Biochemist: Which surface of the target does this antibody Fv cover? The target is a BamE domain-containing protein (outer membrane protein assembly factor) from Planctomycetota.

Target sequence: MSQIKNLLLLCCLLLFTGCGNPITKDNYSEIKTGMTIDEVESILGTGTEQASSDASFGGISIDMKSMVWQDEEKIISITFSHDKVQSKSQIGL

Starting Fv: VH: QVQLVQSGAEVKKPGASVKVSCKASGYTGIYYFIHWVRQAPGQGLEWMGRIGFNNGVTKYAPRLQDRVTMTRDTSTSTVYMELSSLRSEDTAVYYCAREDVLRPWGMDVWGQGTTVTVSS VL: DVVMTQSPLSLPVTLGQPASISCKSSQSLLDDDGNLALNWFQQRPGQSPRRLIYKASNRDSGVPDRFSGSGSGTDFTLKISRVEAEDVGVYYCMQHLQLPITFGQGTRLEIK

Modelled complex:
């Protein structure tokens, strides 16, 4: 049984009234350069991988991945290099 | 290259409405804002508001929030700005401008502008 | 609202000489990630604005290296090391830290 899954369940139970929207300024501030995708998703929940928006350059870089987390106007964007956080940005937090 | 192409010039009477379009081309993503910025003759730039293309969520400048509406059509990659109850002081060039959500460092691509003239 | 104040509002410059434009904000433009939420735009006569500088000091793609941005907190400067004829136009600073987004009044650069 995964200790990470048990910890997440316990965290939710202990913070019942606060367990909800993970797209927050506090959670954003926890994201650090070098964190893995799995570590980020443990904080923000499942993100959406963005298809390349730069068709003039031939699309997504093989060694880079961009992911987005959104709750209405609040957006967190993270670029990963080799599955580790390279940069982060937010709008609306 | 990303391009924003706006609809043509408009001449309106006071009290009417105007709807300006802004079509994006040259990319396939949906995570961007379209901002609207206007410029009266001989004057500076005034931000009117923005719309998130992916979800249609809007934020309007307080001075205009009672008169401005922004919408988008995802099937045509087009954003619309409608300004109602036009006054002579609404005579301006209206620009759309893009902000990339992944690189939210301001407005990086601008449309060519749409001149709206409001006269009796 | 964050007030953006540019000076000078009119800037006549001799070809080949440097130019400097000041922009001051009524509050700090430093965001939580340590970035400065300040753009500089150039608007040539009859044209749309074009972004020159983002995050106060980063040149946009295709912008000549004679343009540079600097500043911190509330005080920002755009410099042109050697003014060329194509640099004629109006220059705007813009803050995007807080809504509503606000611009400076513009600085009109002319060749004298």
């Amino acid at each position: 049984m995964s200790q990470i899954k048990n910890l997440l369940l316990l965290c939710c139970l202990l913070l019942f009234t606060g367990c909800g929207n993970p797209i927050t300024k506090d959670n954003y501030s926890e994201i650090k350069t070098g964190m893995t995708i799995d570590e980020v998703e443990s904080i923000l929940g499942t993100g959406t991988e963005q298809a390349s928006s730069d068709a003039s350059f031939g699309g997504i870089s093989i060694d880079m991945k961009s992911m987005v987390w959104q709750d209405e106007e609040k957006i967190i964007s993270i670029t990963f290099s080799h599955d580790k956080v390279q940069s982060k940005s937010q709008i609306g937090l | 290259q990303v391009q924003l192409v706006q609809s043509g010039a408009e001449v309106k009477k006071p009290g009417a409405s105007v709807k300006v379009s802004c079509k994006a081309s040259g990319y396939t993503g949906i995570y961007y804002f379209i901002h609207w910025v206007r410029q009266a003759p001989g004057q500076g730039l005034e931000w009117m508001g923005r719309i998130g293309f992916n979800n249609g969520v809007t934020k309007y400048a307080p001075r205009l929030q009672d008169r401005v509406t922004m919408t988008r059509d995802t099937s045509t990659s087009t954003v619309y700005m409608e300004l109602s109850s036009l006054r002579s002081e609404d005579t301006a060039v209206y620009y759309c401008a893009r902000e990339d959500v992944l690189r939210p460092w301001g407005m990086d691509v601008w449309g060519q502008g749409t001149t709206v003239t409001v006269s009796s | 609202d964050v007030v953006m104040t540019q000076s000078p509002l009119s800037l006549p410059v001799t070809l080949g000489q440097p130019a400097s434009i000041s922009c001051k904000s009524s509050q700090s433009l430093l965001d939580d990630d340590g970035n400065l939420a300040l753009n500089w735009f150039q608007q040539r006569p009859g044209q749309s604005p074009r972004r020159l500088i983002y995050k106060a000091s980063n040149r946009d793609s295709g912008v000549p290296d004679r343009f540079s941005g600097s500043g911190s907190g509330t005080d920002f400067t755009l410099k042109i090391s050697r003014v060329e004829a194509e640099d004629v136009g109006v220059y705007y600073c813009m803050q995007h830290l807080q809504l509503p987004i606000t611009f400076g009044q513009g600085t009109r650069l002319e060749i004298k």

Structural biologist: Mostly a face of strands. The heavy chain covers target Gln50, Val68, Ile75, Ser77, Ile91 and their neighbours, plus the loop carrying Glu72 and Glu73. The light chain meets helical Lys25 and Tyr28. All structures and outcomes here are computed, with nothing measured in a lab. Numbering is sequential along each chain and follows no antibody scheme.

Biochemist: Taking the best design so far as the parent sequence each time, what does heavy Arg50Thr do?

Structural biologist: It is predicted to weaken binding greatly. This CDR-H2 arginine only grazes target Ile91, yet the variant cannot be placed reliably on the target. So small a contact doesn't explain the loss; perhaps the arginine supports the surrounding antibody loops.

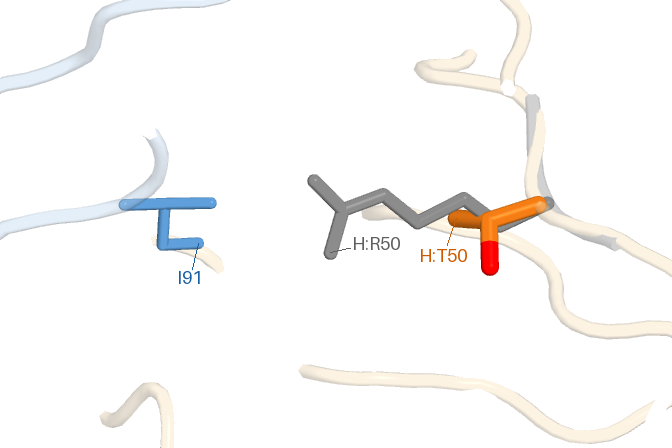
Heavy Arg50Thr laid onto the parent's pose near target Ile91, with the old side chain gray, the new one orange and target residues blue. Throughout, dashed lines are the polar contacts of just the one model drawn; the text follows the consensus of the predictions, so the two can differ.

Biochemist: And heavy Tyr27Asn?

Structural biologist: Predicted binding is essentially unchanged. Neither residue keeps contact with the target from this CDR-H1 position. The backbone hydrogen bond from heavy Leu102 to target Ser89 disappears at no evident cost.

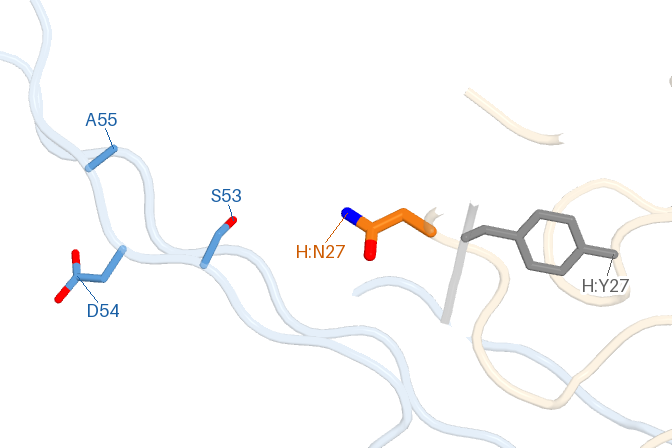
Heavy Tyr27Asn with target Ser53, Asp54 and Ala55.

Biochemist: What about heavy Val101Phe, in CDR-H3?

Structural biologist: Binding is expected to stay about level. Both residues rest against target Ile75 and hydrogen-bond through their backbone to Ser77, so the ring finds no new partner. Heavy Asn55 loses its bond to the backbone of target Glu72. Valine stays.

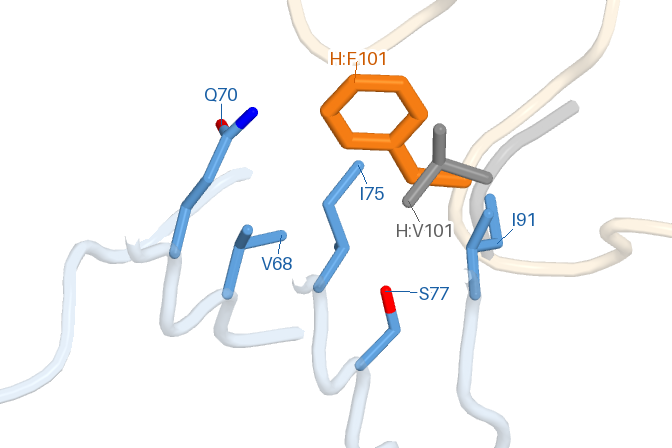
Heavy Val101Phe among target Val68, Gln70, Ile75, Ser77 and Ile91.

Biochemist: Next door, heavy Leu102Phe?

Structural biologist: That is predicted to strengthen binding, and it enters the parent sequence. Leucine lies against target Gln50 and Ser66. Phenylalanine keeps both and adds Met67, Val68 and Ser77, although the backbone bond to Ser89 is absent in this model. The broad ring probably covers the strand face more fully.

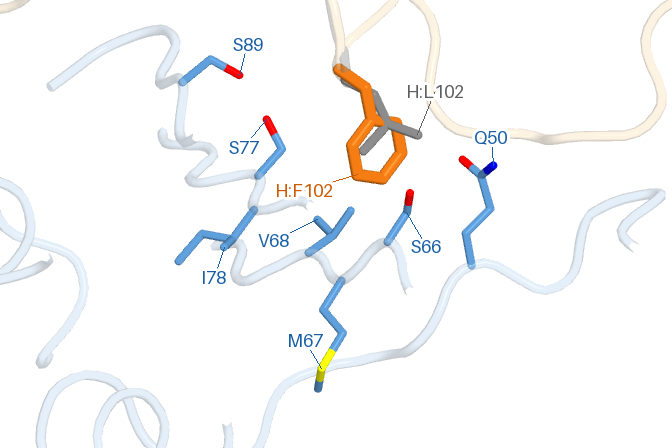
Heavy Leu102Phe with target Gln50, Ser66, Met67, Val68 and Ser77.

Biochemist: How does heavy Phe33Leu fare?

Structural biologist: It strengthens predicted binding and is carried forward. In CDR-H1, phenylalanine touches target Ile75 and Ile91, whereas leucine touches only Ile91. Losing a contact doesn't explain a gain, but a smaller, more flexible hydrophobic side chain may fit with less strain.

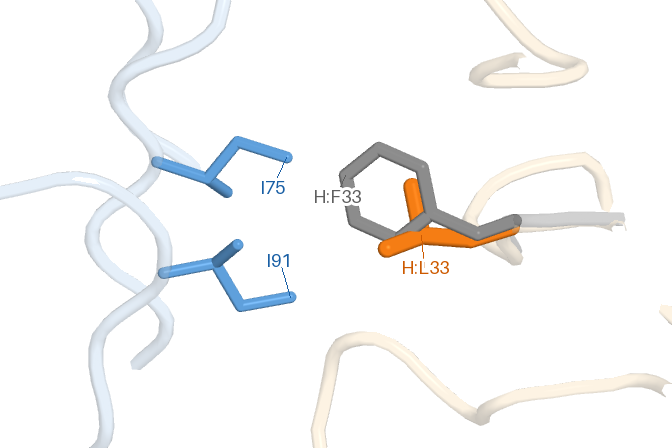
Heavy Phe33Leu beside target Ile75 and Ile91.

Biochemist: What happens with heavy Val101Ile?

Structural biologist: This substitution is predicted to weaken binding, so valine remains. The contacts with target Ile75 and Ser77 persist, and light Asp32 even gains packing against target Lys25. Size alone is a poor explanation, since phenylalanine is tolerated here, albeit in an earlier parent sequence. The cause is unclear.

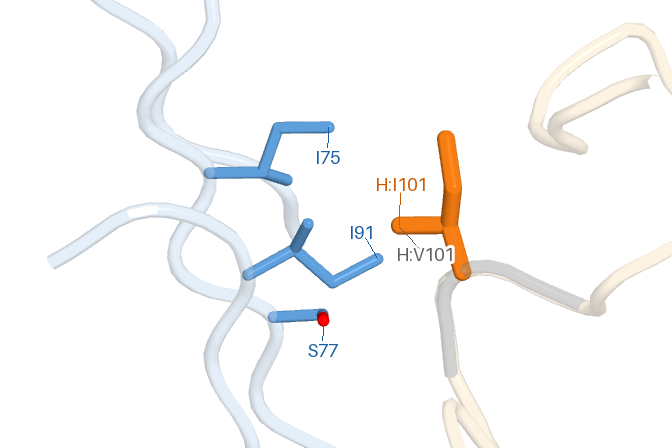
Heavy Val101Ile with target Ile75, Ser77 and Ile91.

Biochemist: And heavy Arg50Leu?

Structural biologist: Predicted binding weakens sharply. The arginine's glancing contact with target Ile91 gives way to a complex with no dependable arrangement. Neither small, polar threonine nor hydrophobic leucine replaces it, which suggests that its length, charge or hydrogen bonding matters.

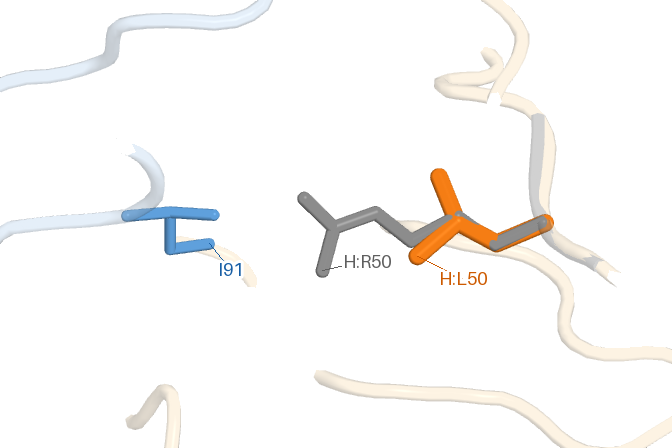
Heavy Arg50Leu superimposed on the parent's pose, with target Ile91.

Biochemist: What does heavy Leu33Pro do?

Structural biologist: It is predicted to weaken binding severely. Leucine sits against target Ile91, while the proline variant has no trustworthy docking position. Proline restricts the backbone and lacks an amide hydrogen, so it may distort CDR-H1.

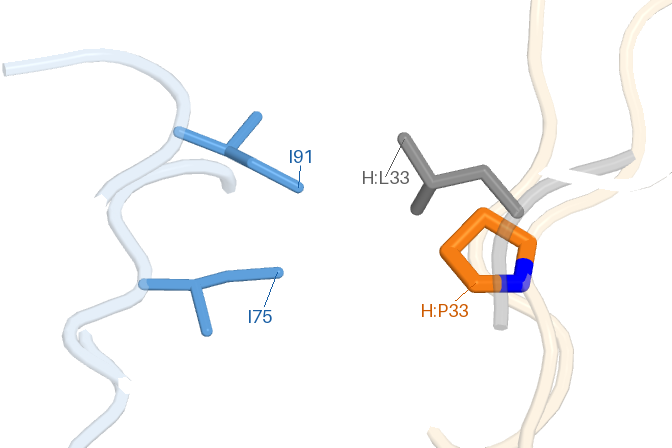
Heavy Leu33Pro overlaid on the parent's pose, near target Ile75 and Ile91.

Biochemist: How about heavy Asn54His/light Asp33Tyr?

Structural biologist: Together they are predicted to weaken binding, and neither is kept. Histidine preserves the hydrogen bond to target Gln70. In CDR-L1, tyrosine still leans on target Tyr28 and reaches Gln90, but loses the aspartate's hydrogen bond to Tyr28. Meanwhile, heavy Asn55 gains a bond to target Gln70, and heavy Val57 leaves target Glu72. The lost hydrogen bond may matter, but neither substitution can be blamed alone.

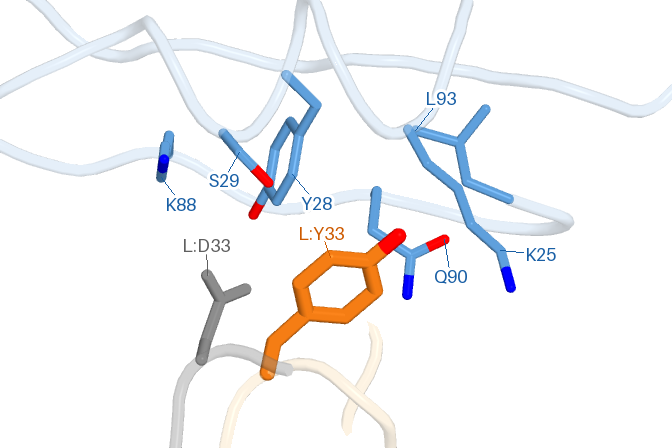
Light Asp33Tyr with target Lys25, Tyr28, Lys88 and Gln90.

Biochemist: And heavy Asn55Thr/Phe102Asn?

Structural biologist: A large weakening of binding is predicted. Heavy Thr55 only brushes target Gln70 and Glu72, without the bond to the Glu72 backbone. Heavy Asn102 trades the ring's broad packing for hydrogen bonds to target Gln50 and Ser77. Heavy Val101 gains contact with target Ile91 but loses its backbone bond to Ser77. Polar groups must shed water to bind, so the new bonds may repay little of the lost packing, though the two substitutions' effects cannot be separated.

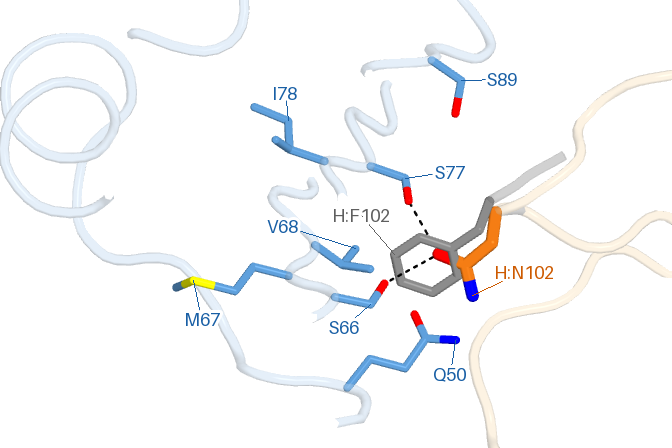
Heavy Phe102Asn with target Gln50, Ser66, Met67, Val68 and Ser77.

Biochemist: What about heavy Val57Lys, in CDR-H2?

Structural biologist: It is predicted to weaken binding. Like valine, lysine lies against target Glu72 and Glu73, and it adds a salt bridge to Glu72, so the contacts don't account for the result. An exposed salt bridge may be worth too little to offset restraining and partly dehydrating a lysine.

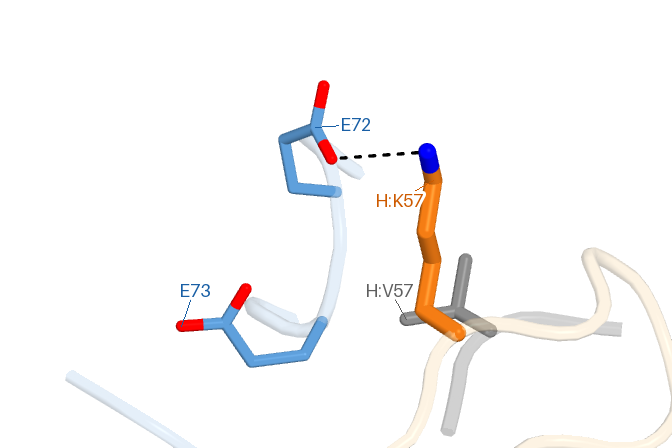
Heavy Val57Lys beside target Glu72 and Glu73.

Biochemist: And heavy Gly52Ile/light Asp32Ile?

Structural biologist: This variant is predicted to strengthen binding and becomes the parent sequence. Where the CDR-H2 glycine has no lasting contact, heavy Ile52 reaches target Glu73 and Ile75. Light Ile32 gives up the salt bridge to target Lys25 and settles against Lys25, Tyr28 and Gln90. Even charged and polar side chains offer nonpolar surface, and both isoleucines plausibly bury some, but the credit belongs to the pair.

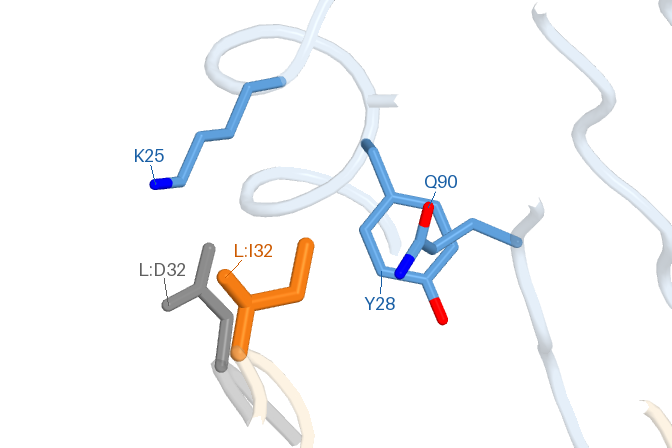
Light Asp32Ile with target Lys25, Tyr28 and Gln90.

Biochemist: What does heavy Lys59Val do?

Structural biologist: Modelled binding hardly moves, and lysine stays. In this parent sequence it only skims target Glu73 from CDR-H2, and valine makes no stable contact, so there seems little to lose.

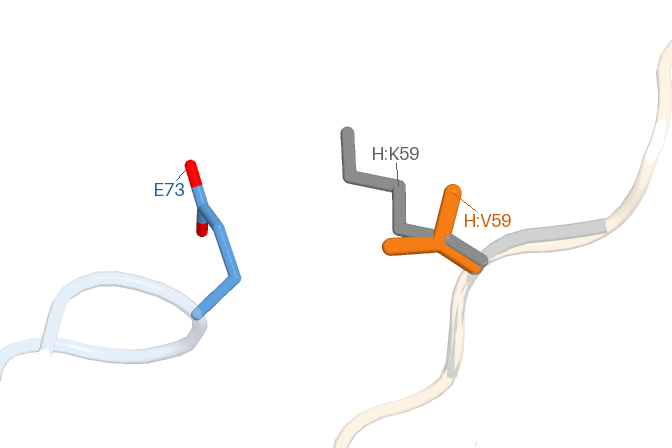
Heavy Lys59Val near target Glu73.

Biochemist: And heavy Tyr31Val?

Structural biologist: No real change in binding is predicted, so tyrosine remains. This CDR-H1 position keeps target Val68 but loses Gln50. The backbone bond to target Ser89, which heavy Phe102 does make in the current parent sequence, passes to heavy Val101, which also picks up target Ile91. These shifts may offset one another.

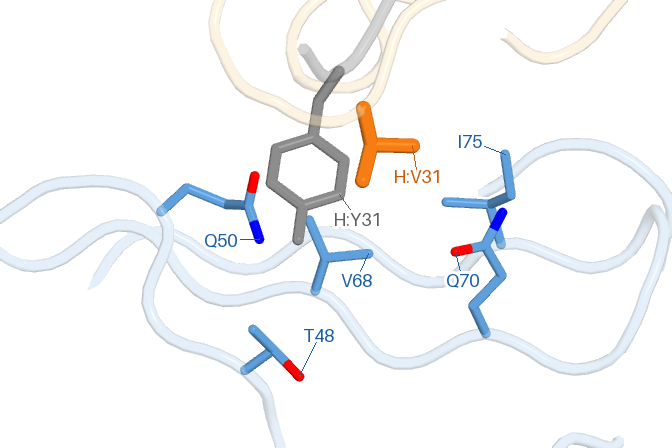
Heavy Tyr31Val with target Thr48, Gln50, Val68 and Gln70.

Biochemist: How about light Ile32Phe?

Structural biologist: Expected binding is much the same, and isoleucine is retained. Both side chains contact target Lys25, Tyr28 and Gln90, suggesting that this patch accepts either hydrophobic shape.

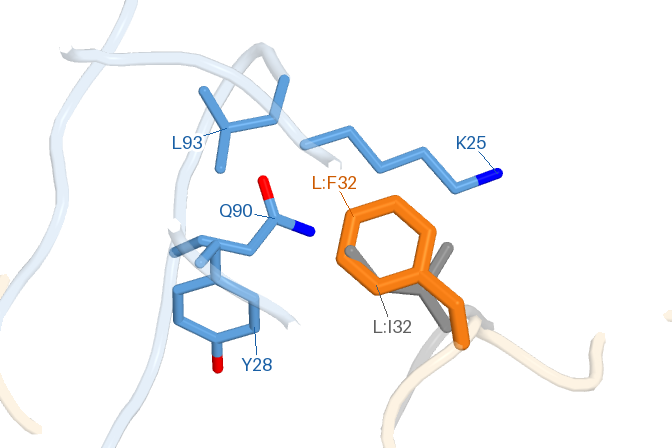
Light Ile32Phe among target Lys25, Tyr28, Gln90 and Leu93.

Biochemist: And heavy Val57Tyr?

Structural biologist: It leaves predicted binding about where it is, and is not kept. Tyrosine contacts target Glu72 but loses Glu73. Since a large ring is tolerated, bulk alone is unlikely to explain the lysine result.

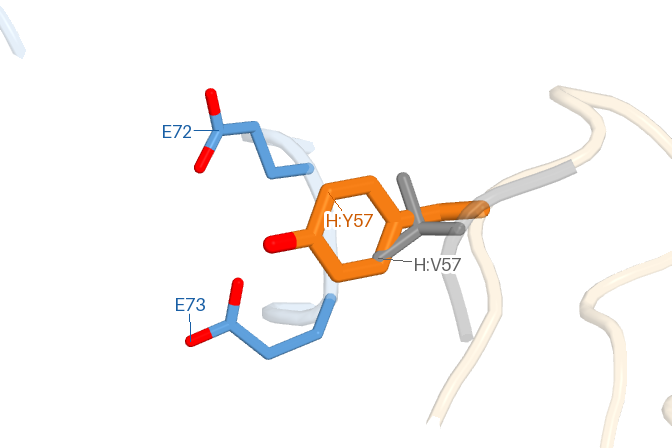
Heavy Val57Tyr beside target Glu72 and Glu73.

Biochemist: Which design ranks highest overall?

Structural biologist: The one with heavy Phe33Leu/Gly52Ile/Leu102Phe and light Asp32Ile. Its interface is confidently modelled, and it is predicted to bind far more strongly than the starting Fv.

Its sequence: VH: QVQLVQSGAEVKKPGASVKVSCKASGYTGIYYLIHWVRQAPGQGLEWMGRIIFNNGVTKYAPRLQDRVTMTRDTSTSTVYMELSSLRSEDTAVYYCAREDVFRPWGMDVWGQGTTVTVSS VL: DVVMTQSPLSLPVTLGQPASISCKSSQSLLDIDGNLALNWFQQRPGQSPRRLIYKASNRDSGVPDRFSGSGSGTDFTLKISRVEAEDVGVYYCMQHLQLPITFGQGTRLEIK

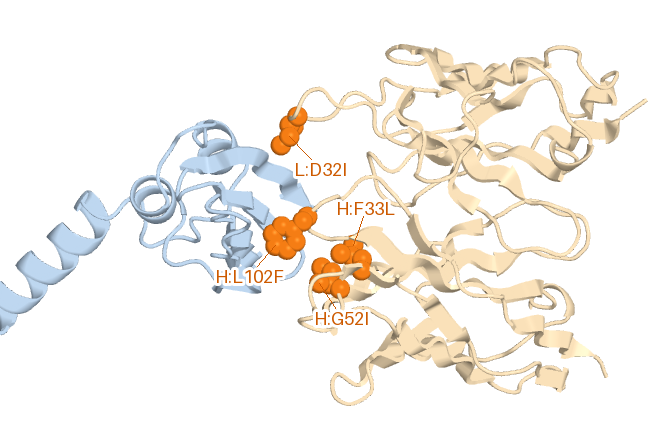
The whole final complex, with the target pale blue, the binder pale orange and side chains that differ from the start as orange spheres.

Biochemist: So what does this target want from a binder?

Structural biologist: The predictions favor well-fitted hydrophobic packing across the strands: an aromatic ring at heavy 102 over target Gln50, Ser66, Met67, Val68 and Ser77, leucine at heavy 33 against target Ile91, and valine at heavy 101 against target Ile75. They also favor, as a pair, isoleucine at heavy 52 and a hydrophobic residue at light 32, beside target Lys25 and Tyr28.

Around these, the best design retains heavy Pro104 against target Ser89 and Ile91, along with CDR-H3 backbone bonds to target Ser77 and Ser89. Heavy Asn54, heavy Asn55 and light Asp33 hydrogen-bond to target Gln70, Glu72 and Tyr28 respectively, though none of the three is substituted alone. Heavy 27, 31 and 59 tolerate the replacements tried.

The predictions argue for keeping heavy Arg50 despite its slight contact, and for avoiding proline at heavy 33, isoleucine at heavy 101 and lysine at heavy 57, even with its salt bridge. They also disfavor the pairs heavy Asn54His/light Asp33Tyr and heavy Asn55Thr/Phe102Asn.